# Nanobody design against a bacterial toxin

The target is a bacterial toxin, or possibly one domain of it.

Target sequence: MASYKLSSAAESDLKRIWFRGLDEFGETQADAYYYRFIERFEQLAEQPYIAPAVDDIRQGYRRAVCGVDNIYYRIHGDSIKIMRVLGRQDAQLNL

Starting nanobody, numbered sequentially along the chain: EVQLVESGGGVVQPGGSLRLSCVASRISVSTRPMAWYRQTPGNQRDWLATILLHDIEPYADSVKGRFTVSRDNAKNTVYLQMNSLRPEDTALYYCRDGKDDYWGQGTLVTVSS

Predicted complex (target, then binder):
């Protein structure tokens, strides 16, 4: 019953990440890395509090790691919303 | 036991359109990246388009604006709409499962006058 939604910014982040993977490693690796995000989103939806809160970065956000990127999300009732997917140094500029 | 079956190929004149279908069995197209490739004799398979989740659909530059990928989850089918076809689009077209790397047998598209 756990579910997640993506913000429009998170969709753009995933597209950027997919193309980065295409450029650096090719289509197979880009697809595989993208699928890791899908699995991670599902895990976070089922256990929304497993990742630490990062209110000092943005009030109400939690941060989970996937590969070399961080997933920023909020909890909305019994679902979650994926707000951004950013590399380590991007949080200050893009949240 | 997993099968991807492409269909919809045929002979068409330059400027024409075709819609290819890829019907999947034993896997769900709604939960994974699905992609289209094509191959000409003596060459490697070329990536054309991928349909990711959440309305994210990357395309190769050679087909952007002419080809559209989509899926119908109820029919467990992925489509490739091909418009403004050119002789260089003549190829065997393959559907690919991006999670487990399954491939179909391909469907032939011939664009000639």
């Amino acid at each position: 019953m756990a579910s997640y939604k993506l913000s429009s910014a998170a969709e753009s982040d995933l597209k950027r990440i997919w193309f980065r993977g295409l450029d650096e490693f090719g289509e197979t690796q880009a697809d595989a890395y993208y699928y890791r995000f899908i699995e991670r989103f599902e895990q976070l939806a089922e256990q929304p509090y497993i990742a630490p809160a990062v209110d000092d970065i943005r009030q109400g956000y939690r941060r989970a790691v996937c590969g070399v990127d961080n997933i920023y999300y909020r909890i909305h009732g019994d679902s979650i919303k994926i707000m951004r997917v950013l590399g380590r140094q991007d949080a200050q500029l893009n949240l | 036991e997993v099968q991807l079956v492409e269909s919809g190929g045929g002979v068409v004149q330059p400027g024409g359109s075709l819609r290819l279908s890829c019907v999947a069995s034993r896997i769900s197209v709604s939960t994974r990246p699905m992609a289209w490739y094509r191959q000409t004799p003596g060459n490697q398979r070329d990536w054309l388009a991928t349909i990711l989740l959440h309305d994210i659909e990357p395309y190769a530059d050679s087909v952007k604006g002419r080809f559209t990928v989509s899926r119908d989850n109820a029919k467990n089918t992925v489509y490739l709409q091909m418009n403004s076809l050119r002789p260089e689009d003549t190829a065997l077209y393959y559907c690919r499962d991006g999670k487990d790397d399954y491939w179909g047998q391909g469907t032939l598209v011939t664009v000639s006058s």

All structures and binding effects described here are computed, and none is an experimental result.

## The binder loops around target W18, D31 and Y34

The first candidate combines T31E, L52A and L53I, and ranks far lower than the starting design. In the starting binder, T31 of CDR1 grazes target Y35. In CDR2, L52 lies against target W18 and Y34, while L53 touches Y34 and I38 and hydrogen-bonds to Y34 through its backbone. The candidate cannot be placed reliably on the target. Alanine would remove most of the hydrophobic contact at 52, although the three changes cannot be separated.

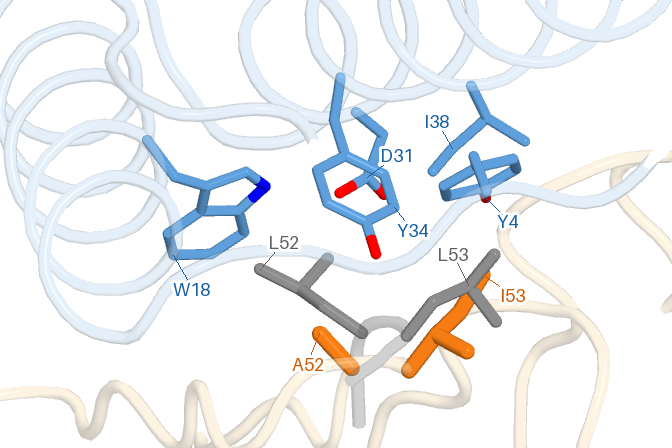
L53I and L52A near target W18, Y34 and I38, with old side chains in gray, new ones in orange and target residues in blue. Each close-up shows one of several predicted models, with close polar atoms joined by dashes; the text follows the consensus of the predictions, so the two can differ.

Pairing H54N with R96M is strongly disfavored by the calculation. The binder's H54, in CDR2, rests on target Y4 and L6, and its R96, in CDR3, forms a salt bridge with target D31 and a hydrogen bond to T28. Asparagine gives up the ring and methionine the polar head, and either loss could explain why no dependable binding mode emerges.

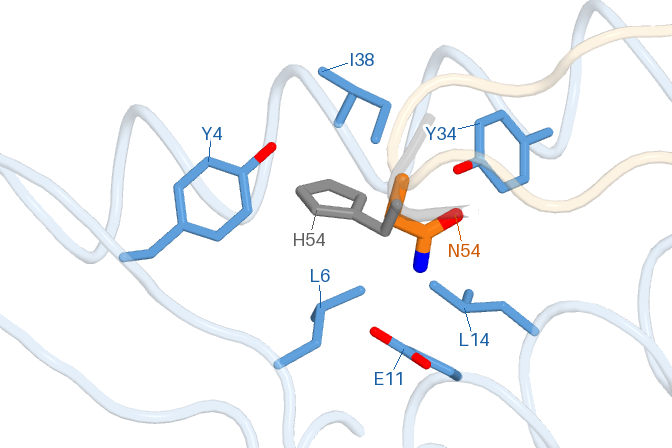
H54N, laid onto the earlier design's pose, near target Y4 and L6.

P33R, made alone, is predicted to be damaging. The CDR1 proline sits against target D31, so an arginine might seem a natural partner for that acid, yet the placement of the binder becomes uncertain. A long, charged side chain probably fits poorly among the neighboring target rings.

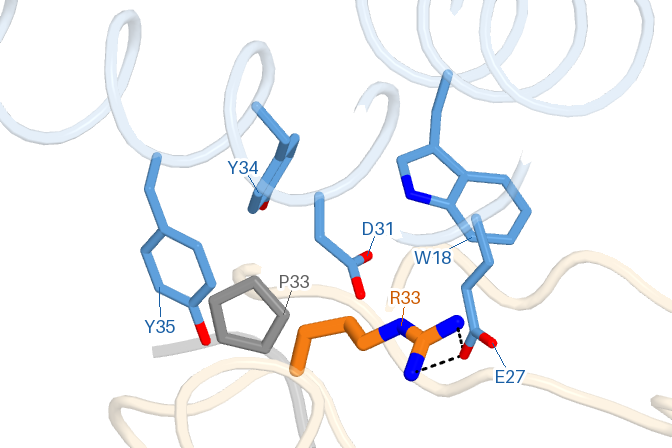
P33R near target W18, D31, Y34 and Y35.

D101G is predicted to be tolerated, with essentially no change in rank. Neither residue at this CDR3 position makes a lasting contact with the target. A hydrogen bond appears between the binder's framework Y37 and target E27, but brings no clear gain, and the starting design remains the running best.

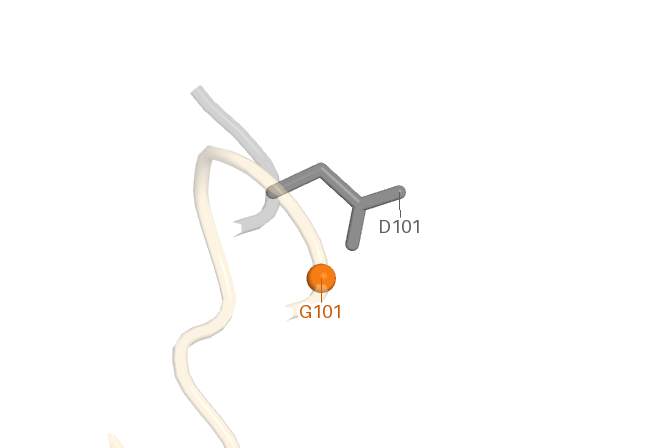
D101G, with no target residue close enough to be drawn.

A candidate carrying R32F, L52D and P58F ranks far lower. The binder's R32 has no persistent partner, but L52 and P58 both lean on target W18, with P58 also reaching F19. The new complex is too uncertain to interpret. Burying an aspartate against aromatic rings is generally costly, and the larger residue at 58 may add crowding.

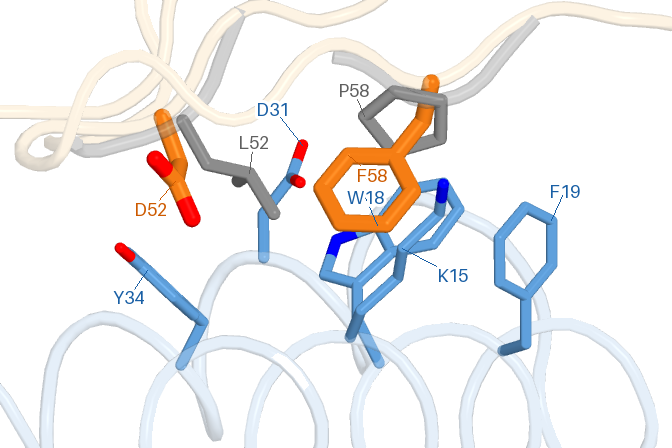
P58F and L52D, laid onto the earlier design's pose, near target W18, F19 and Y34.

The calculation also disfavors P33F, H54L and G98L together. The binder's P33 and its CDR3 residue G98 both lie by target D31, the glycine only just touching, while H54 covers target Y4 and L6. No trustworthy pose results. Enlarging two residues beside the same aspartate may overfill that region, though the lost histidine could also matter.

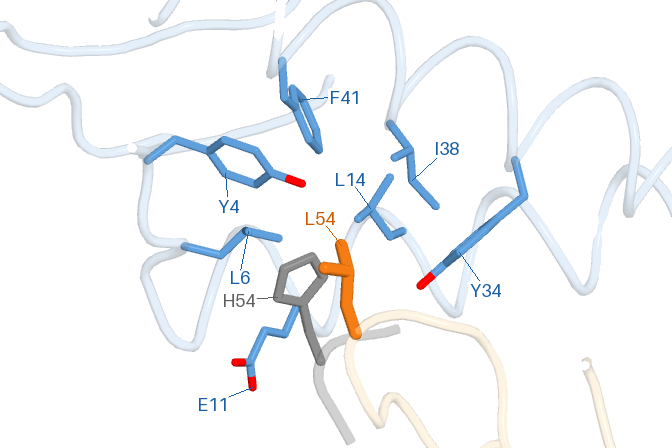
H54L near target Y4, L6 and L14.

T31N with L52K is predicted to be very damaging. The binder's T31 offers only a glancing contact with target Y35, whereas L52 lies against both W18 and Y34. With the binder's position again unresolved, a charge at that hydrophobic site is the likelier cause.

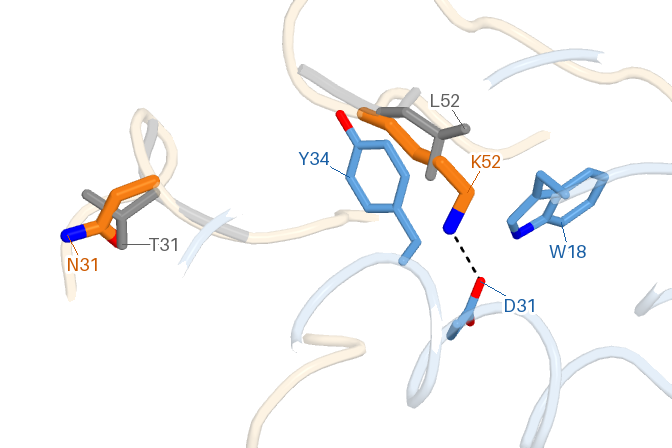
L52K and T31N near target W18, D31 and Y34.

## Contacts with target L14, Y34 and Y35

The combination of T31I, I56L and D101G ranks higher and becomes the running best. The binder's I31 brushes target Y35 much as threonine did. In CDR2, I56 contacted target E11, L14 and K15, whereas L56 contacts L14 and Y34. Elsewhere, binder P33 reaches Y35, and binder Y37 and T50 hydrogen-bond to target E27. In exchange, the R96 salt bridge is lost, as are the side-chain contacts of binder L53 with Y34 and K99 with Y35. D101G was neutral alone, which points toward the other two changes or the combination, but these mixed contacts do not identify a cause.

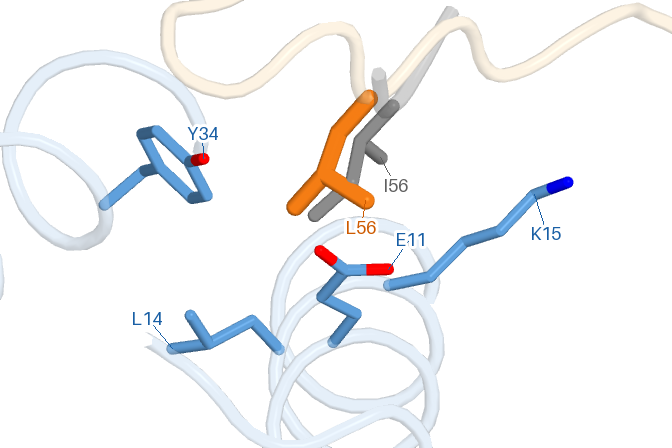
I56L near target E11, L14, K15 and Y34.

On this background, P33L is predicted to be tolerated but no better, and it is not kept. Leucine retains the contacts with target D31 and Y35, adds Y34, and makes a backbone hydrogen bond to Y35. Binder R96 regains its salt bridge and K99 returns to Y35. However, binder L53 gives up its hydrogen bond and contact with Y35 while regaining Y34, and T50 loses its bond to E27, so gains and losses may cancel.

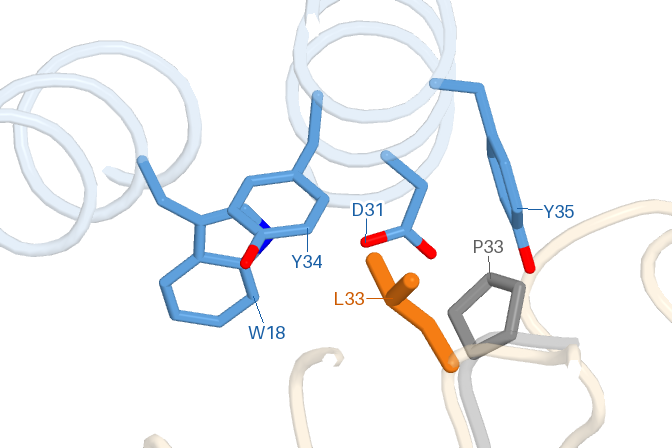
P33L near target D31, Y34 and Y35.

P33I is predicted to be advantageous and is carried forward. Like leucine, isoleucine touches target D31, Y34 and Y35 and forms the backbone hydrogen bond to Y35, plausibly using the amide hydrogen that proline lacks. Binder R96 again pairs with D31 and now touches E27, and K99 returns to Y35, while the T50 bond to E27 and the L53 bond to Y35 disappear. The contacts scarcely distinguish the two isomers, so the advantage may lie in how the branched shape of isoleucine fits.

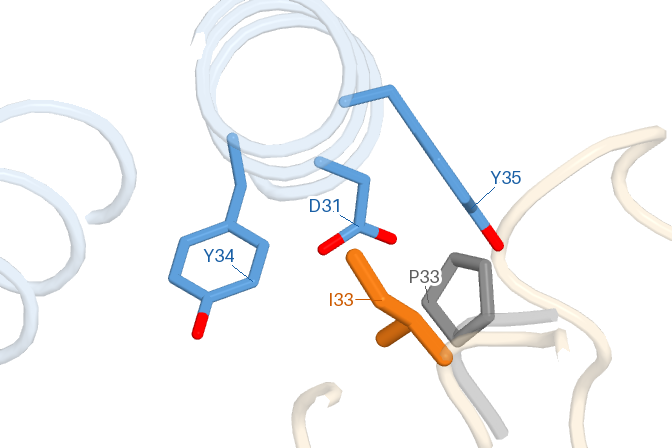
P33I against target D31, Y34 and Y35.

## CDR2 and position 98 of CDR3

The single change G98Y ranks far below the running best. The binder's glycine skims target D31 and Y35, and with tyrosine in its place the model finds no convincing arrangement. There may be no room for a ring here, or the loop may need a backbone conformation that glycine adopts most easily.

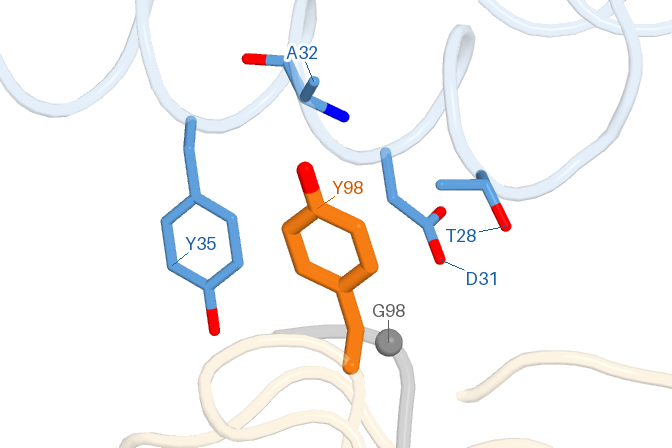
G98Y near target T28, D31, A32 and Y35.

L52Q, also made alone, is strongly disfavored. Glutamine is uncharged and close to leucine in size, yet it sets a polar amide where the binder met target W18 and Y34, and the docking becomes unreliable. This isolates position 52 and suggests that it needs a substantial nonpolar side chain, consistent with the candidates containing alanine, aspartate or lysine.

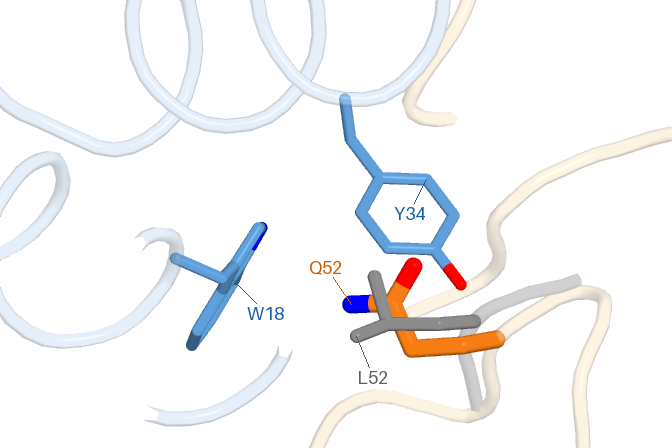
L52Q, laid onto the earlier design's pose, beside target W18 and Y34.

Together, L53E, L56V and G98Q are predicted to be highly damaging. In the running best, binder L53 touches target I38, L56 reaches E11, K15 and Y34, and G98 passes close to D31 and Y35. The candidate has no well-defined pose. A charge beside I38, a shorter side chain at 56 and added bulk at 98 are all plausible liabilities.

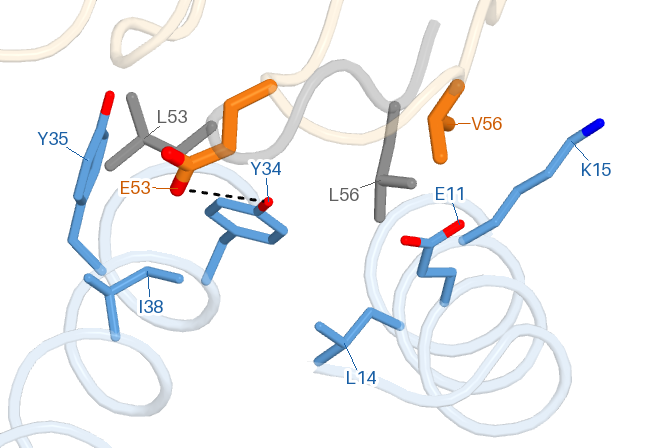
L53E and L56V near target E11, K15, Y34 and I38.

## The charged rim and the adjoining aromatic residues

The calculation favors I31R with L56I, and this pair enters the running best. Where binder I31 only grazed target Y35, the longer arginine forms a salt bridge with target E42. Position 56 returns to its starting isoleucine, keeping target E11 and K15 and exchanging Y34 for L14, while binder P58 gains contact with K15. The salt bridge is an attractive explanation, but its effect is not isolated from the reversion.

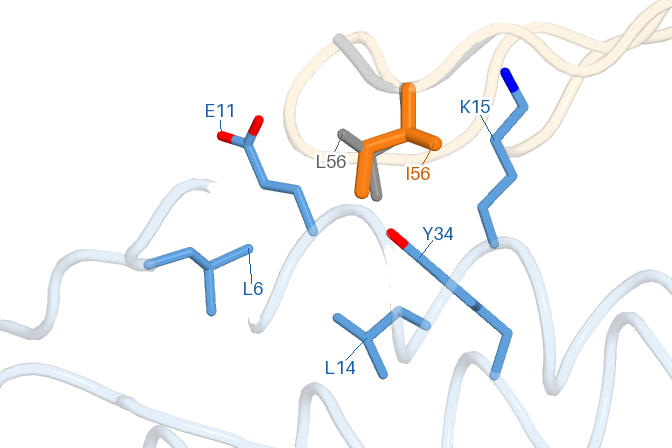
L56I near target E11, L14, K15 and Y34.

R32V, E57D and G98A give a candidate that ranks much lower. All three binder positions touch the target only lightly, before and after: 32 at Y35, 57 at K15 and 98 at D31, with alanine losing the faint contact that glycine had with Y35. The larger losses occur nearby, where the salt bridges from binder R31 to target E42 and from R96 to D31 both break. These peripheral residues may help hold the loops in position.

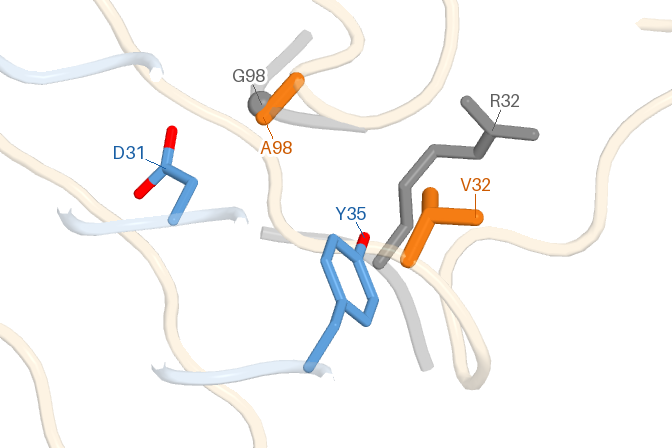
G98A and R32V near target D31 and Y35.

I33V with K99D is likewise predicted to be very damaging. Binder V33 keeps the contacts of isoleucine, including the backbone hydrogen bond, D99 still touches target Y35, and binder L53 even gains Y34. The contacts therefore do not explain the drop. Reversing a charge near acidic target D31 may be unfavorable, or valine may fill its site less completely.

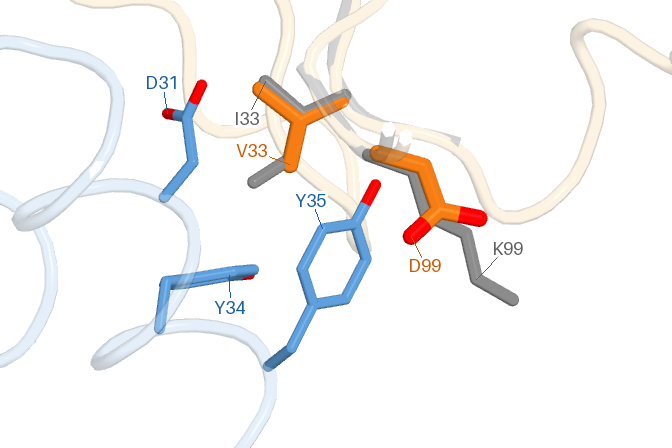
I33V and K99D near target D31, Y34 and Y35.

The candidate with L53I and R96H ranks higher and takes over as the running best. Binder I53 preserves the backbone hydrogen bond to target Y34 and the contacts with Y35 and I38, and now lies against Y34 as well. H96 hydrogen-bonds to target E27, replacing the arginine's salt bridges with E27 and D31 and its bond to T28. Binder I56 loses L14, and P58 loses K15. Closer packing at 53 or a compact polar partner for E27 may outweigh these losses. The salt bridges at 96 are evidently dispensable here, and the presence of L53I in the first candidate shows how a poor combination can conceal an acceptable change.

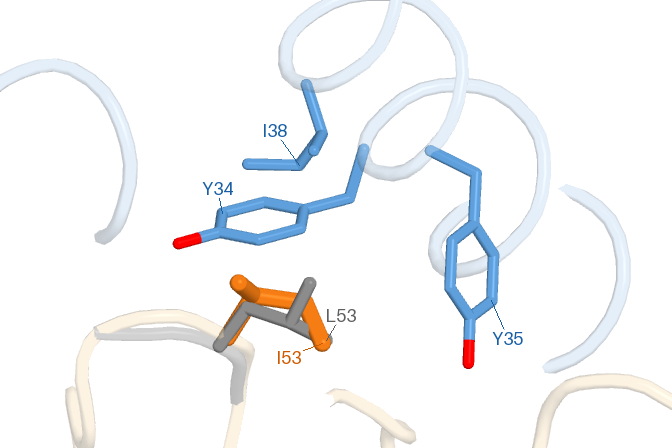
L53I against target Y34, Y35 and I38.

L52N combined with G98F is heavily disfavored. Asparagine replaces the binder leucine that meets target W18 and Y34, and phenylalanine replaces the glycine that skims E27, D31 and Y35. No credible complex is obtained, in keeping with the separate results for glutamine at 52 and tyrosine at 98.

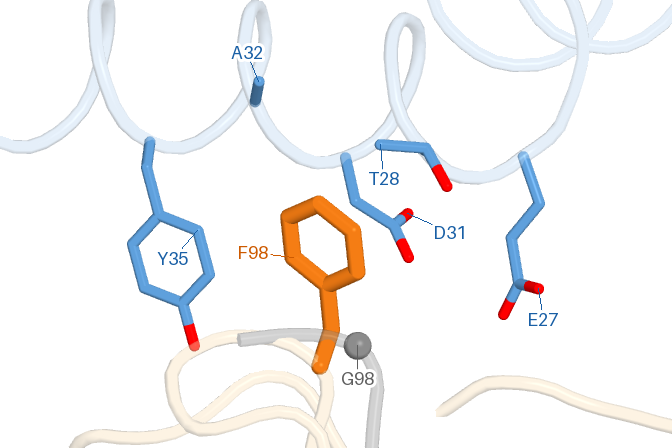
G98F near target E27, D31 and Y35.

Introducing I33W, I56F and P58W lowers the rank sharply. Binder W33 adds target W18 to its existing contacts, and F56 exchanges target K15 for L6. W58 leaves target F19, touches L14, K15 and W18, and hydrogen-bonds to E11. The binder shifts, bringing its W103 against target E27, but R31 loses E42 and both T50 and L52 lose W18. The large rings seem to make their contacts by displacing established ones.

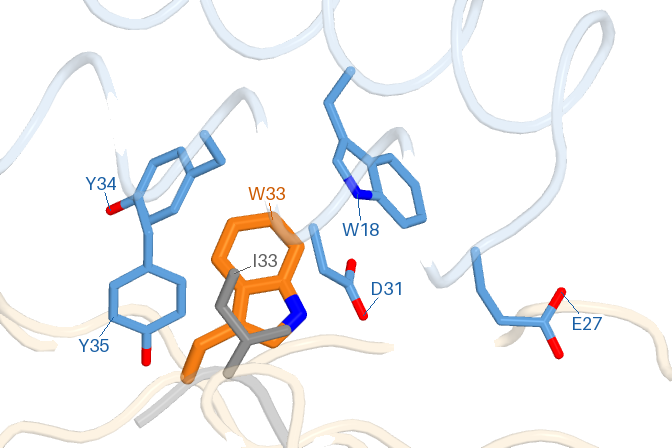
I33W near target W18, D31, Y34 and Y35.

## The interface as a whole

The overall best is the candidate that introduces L53I and R96H. It differs from the start by T31R, P33I, L53I, R96H and D101G, ranks far higher, and has a confidently predicted interface.

Its sequence is: EVQLVESGGGVVQPGGSLRLSCVASRISVSRRIMAWYRQTPGNQRDWLATILIHDIEPYADSVKGRFTVSRDNAKNTVYLQMNSLRPEDTALYYCHDGKDGYWGQGTLVTVSS

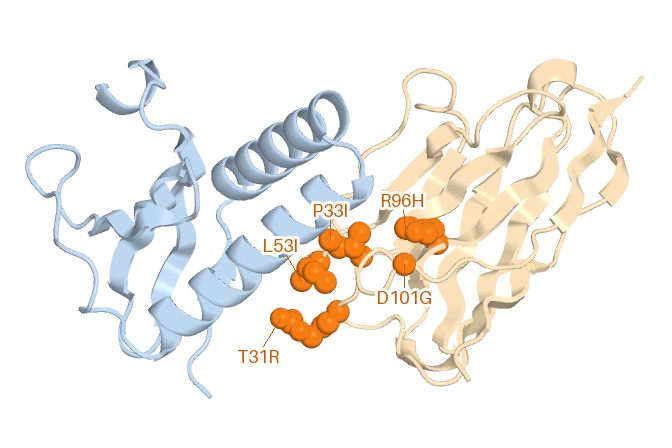
The whole final complex, with the target in pale blue, the binder in pale orange and the side chains that differ from the start as orange spheres.

The predictions favor a binder that covers the target's helical face around W18, Y34, Y35 and I38 with medium-sized aliphatic side chains. Leucine at binder position 52 and isoleucine at 33 have the most direct support. Isoleucine also suits 53, and both 33 and 53 make backbone hydrogen bonds to the target tyrosines. Binder W47, T50 and P58 complete the cover of W18, with W47 and P58 extending to F19, while I56 meets E11 and K15.

Around this core, the favored design offers polar partners: arginine at 31 for target E42, histidine at 96 for E27, and histidine at 54 for Y4 and L6 of the target strand. Binder K99 lies along Y35. The evidence for these residues comes only from combined changes, and position 101 appears to matter little.

The calculations argue against shortening L52 or making it polar, placing arginine at 33, and replacing G98, since every candidate that alters this glycine ranks lower. Less directly, they also caution against acids at 53 or 99 and against large rings at 33, 56 and 58.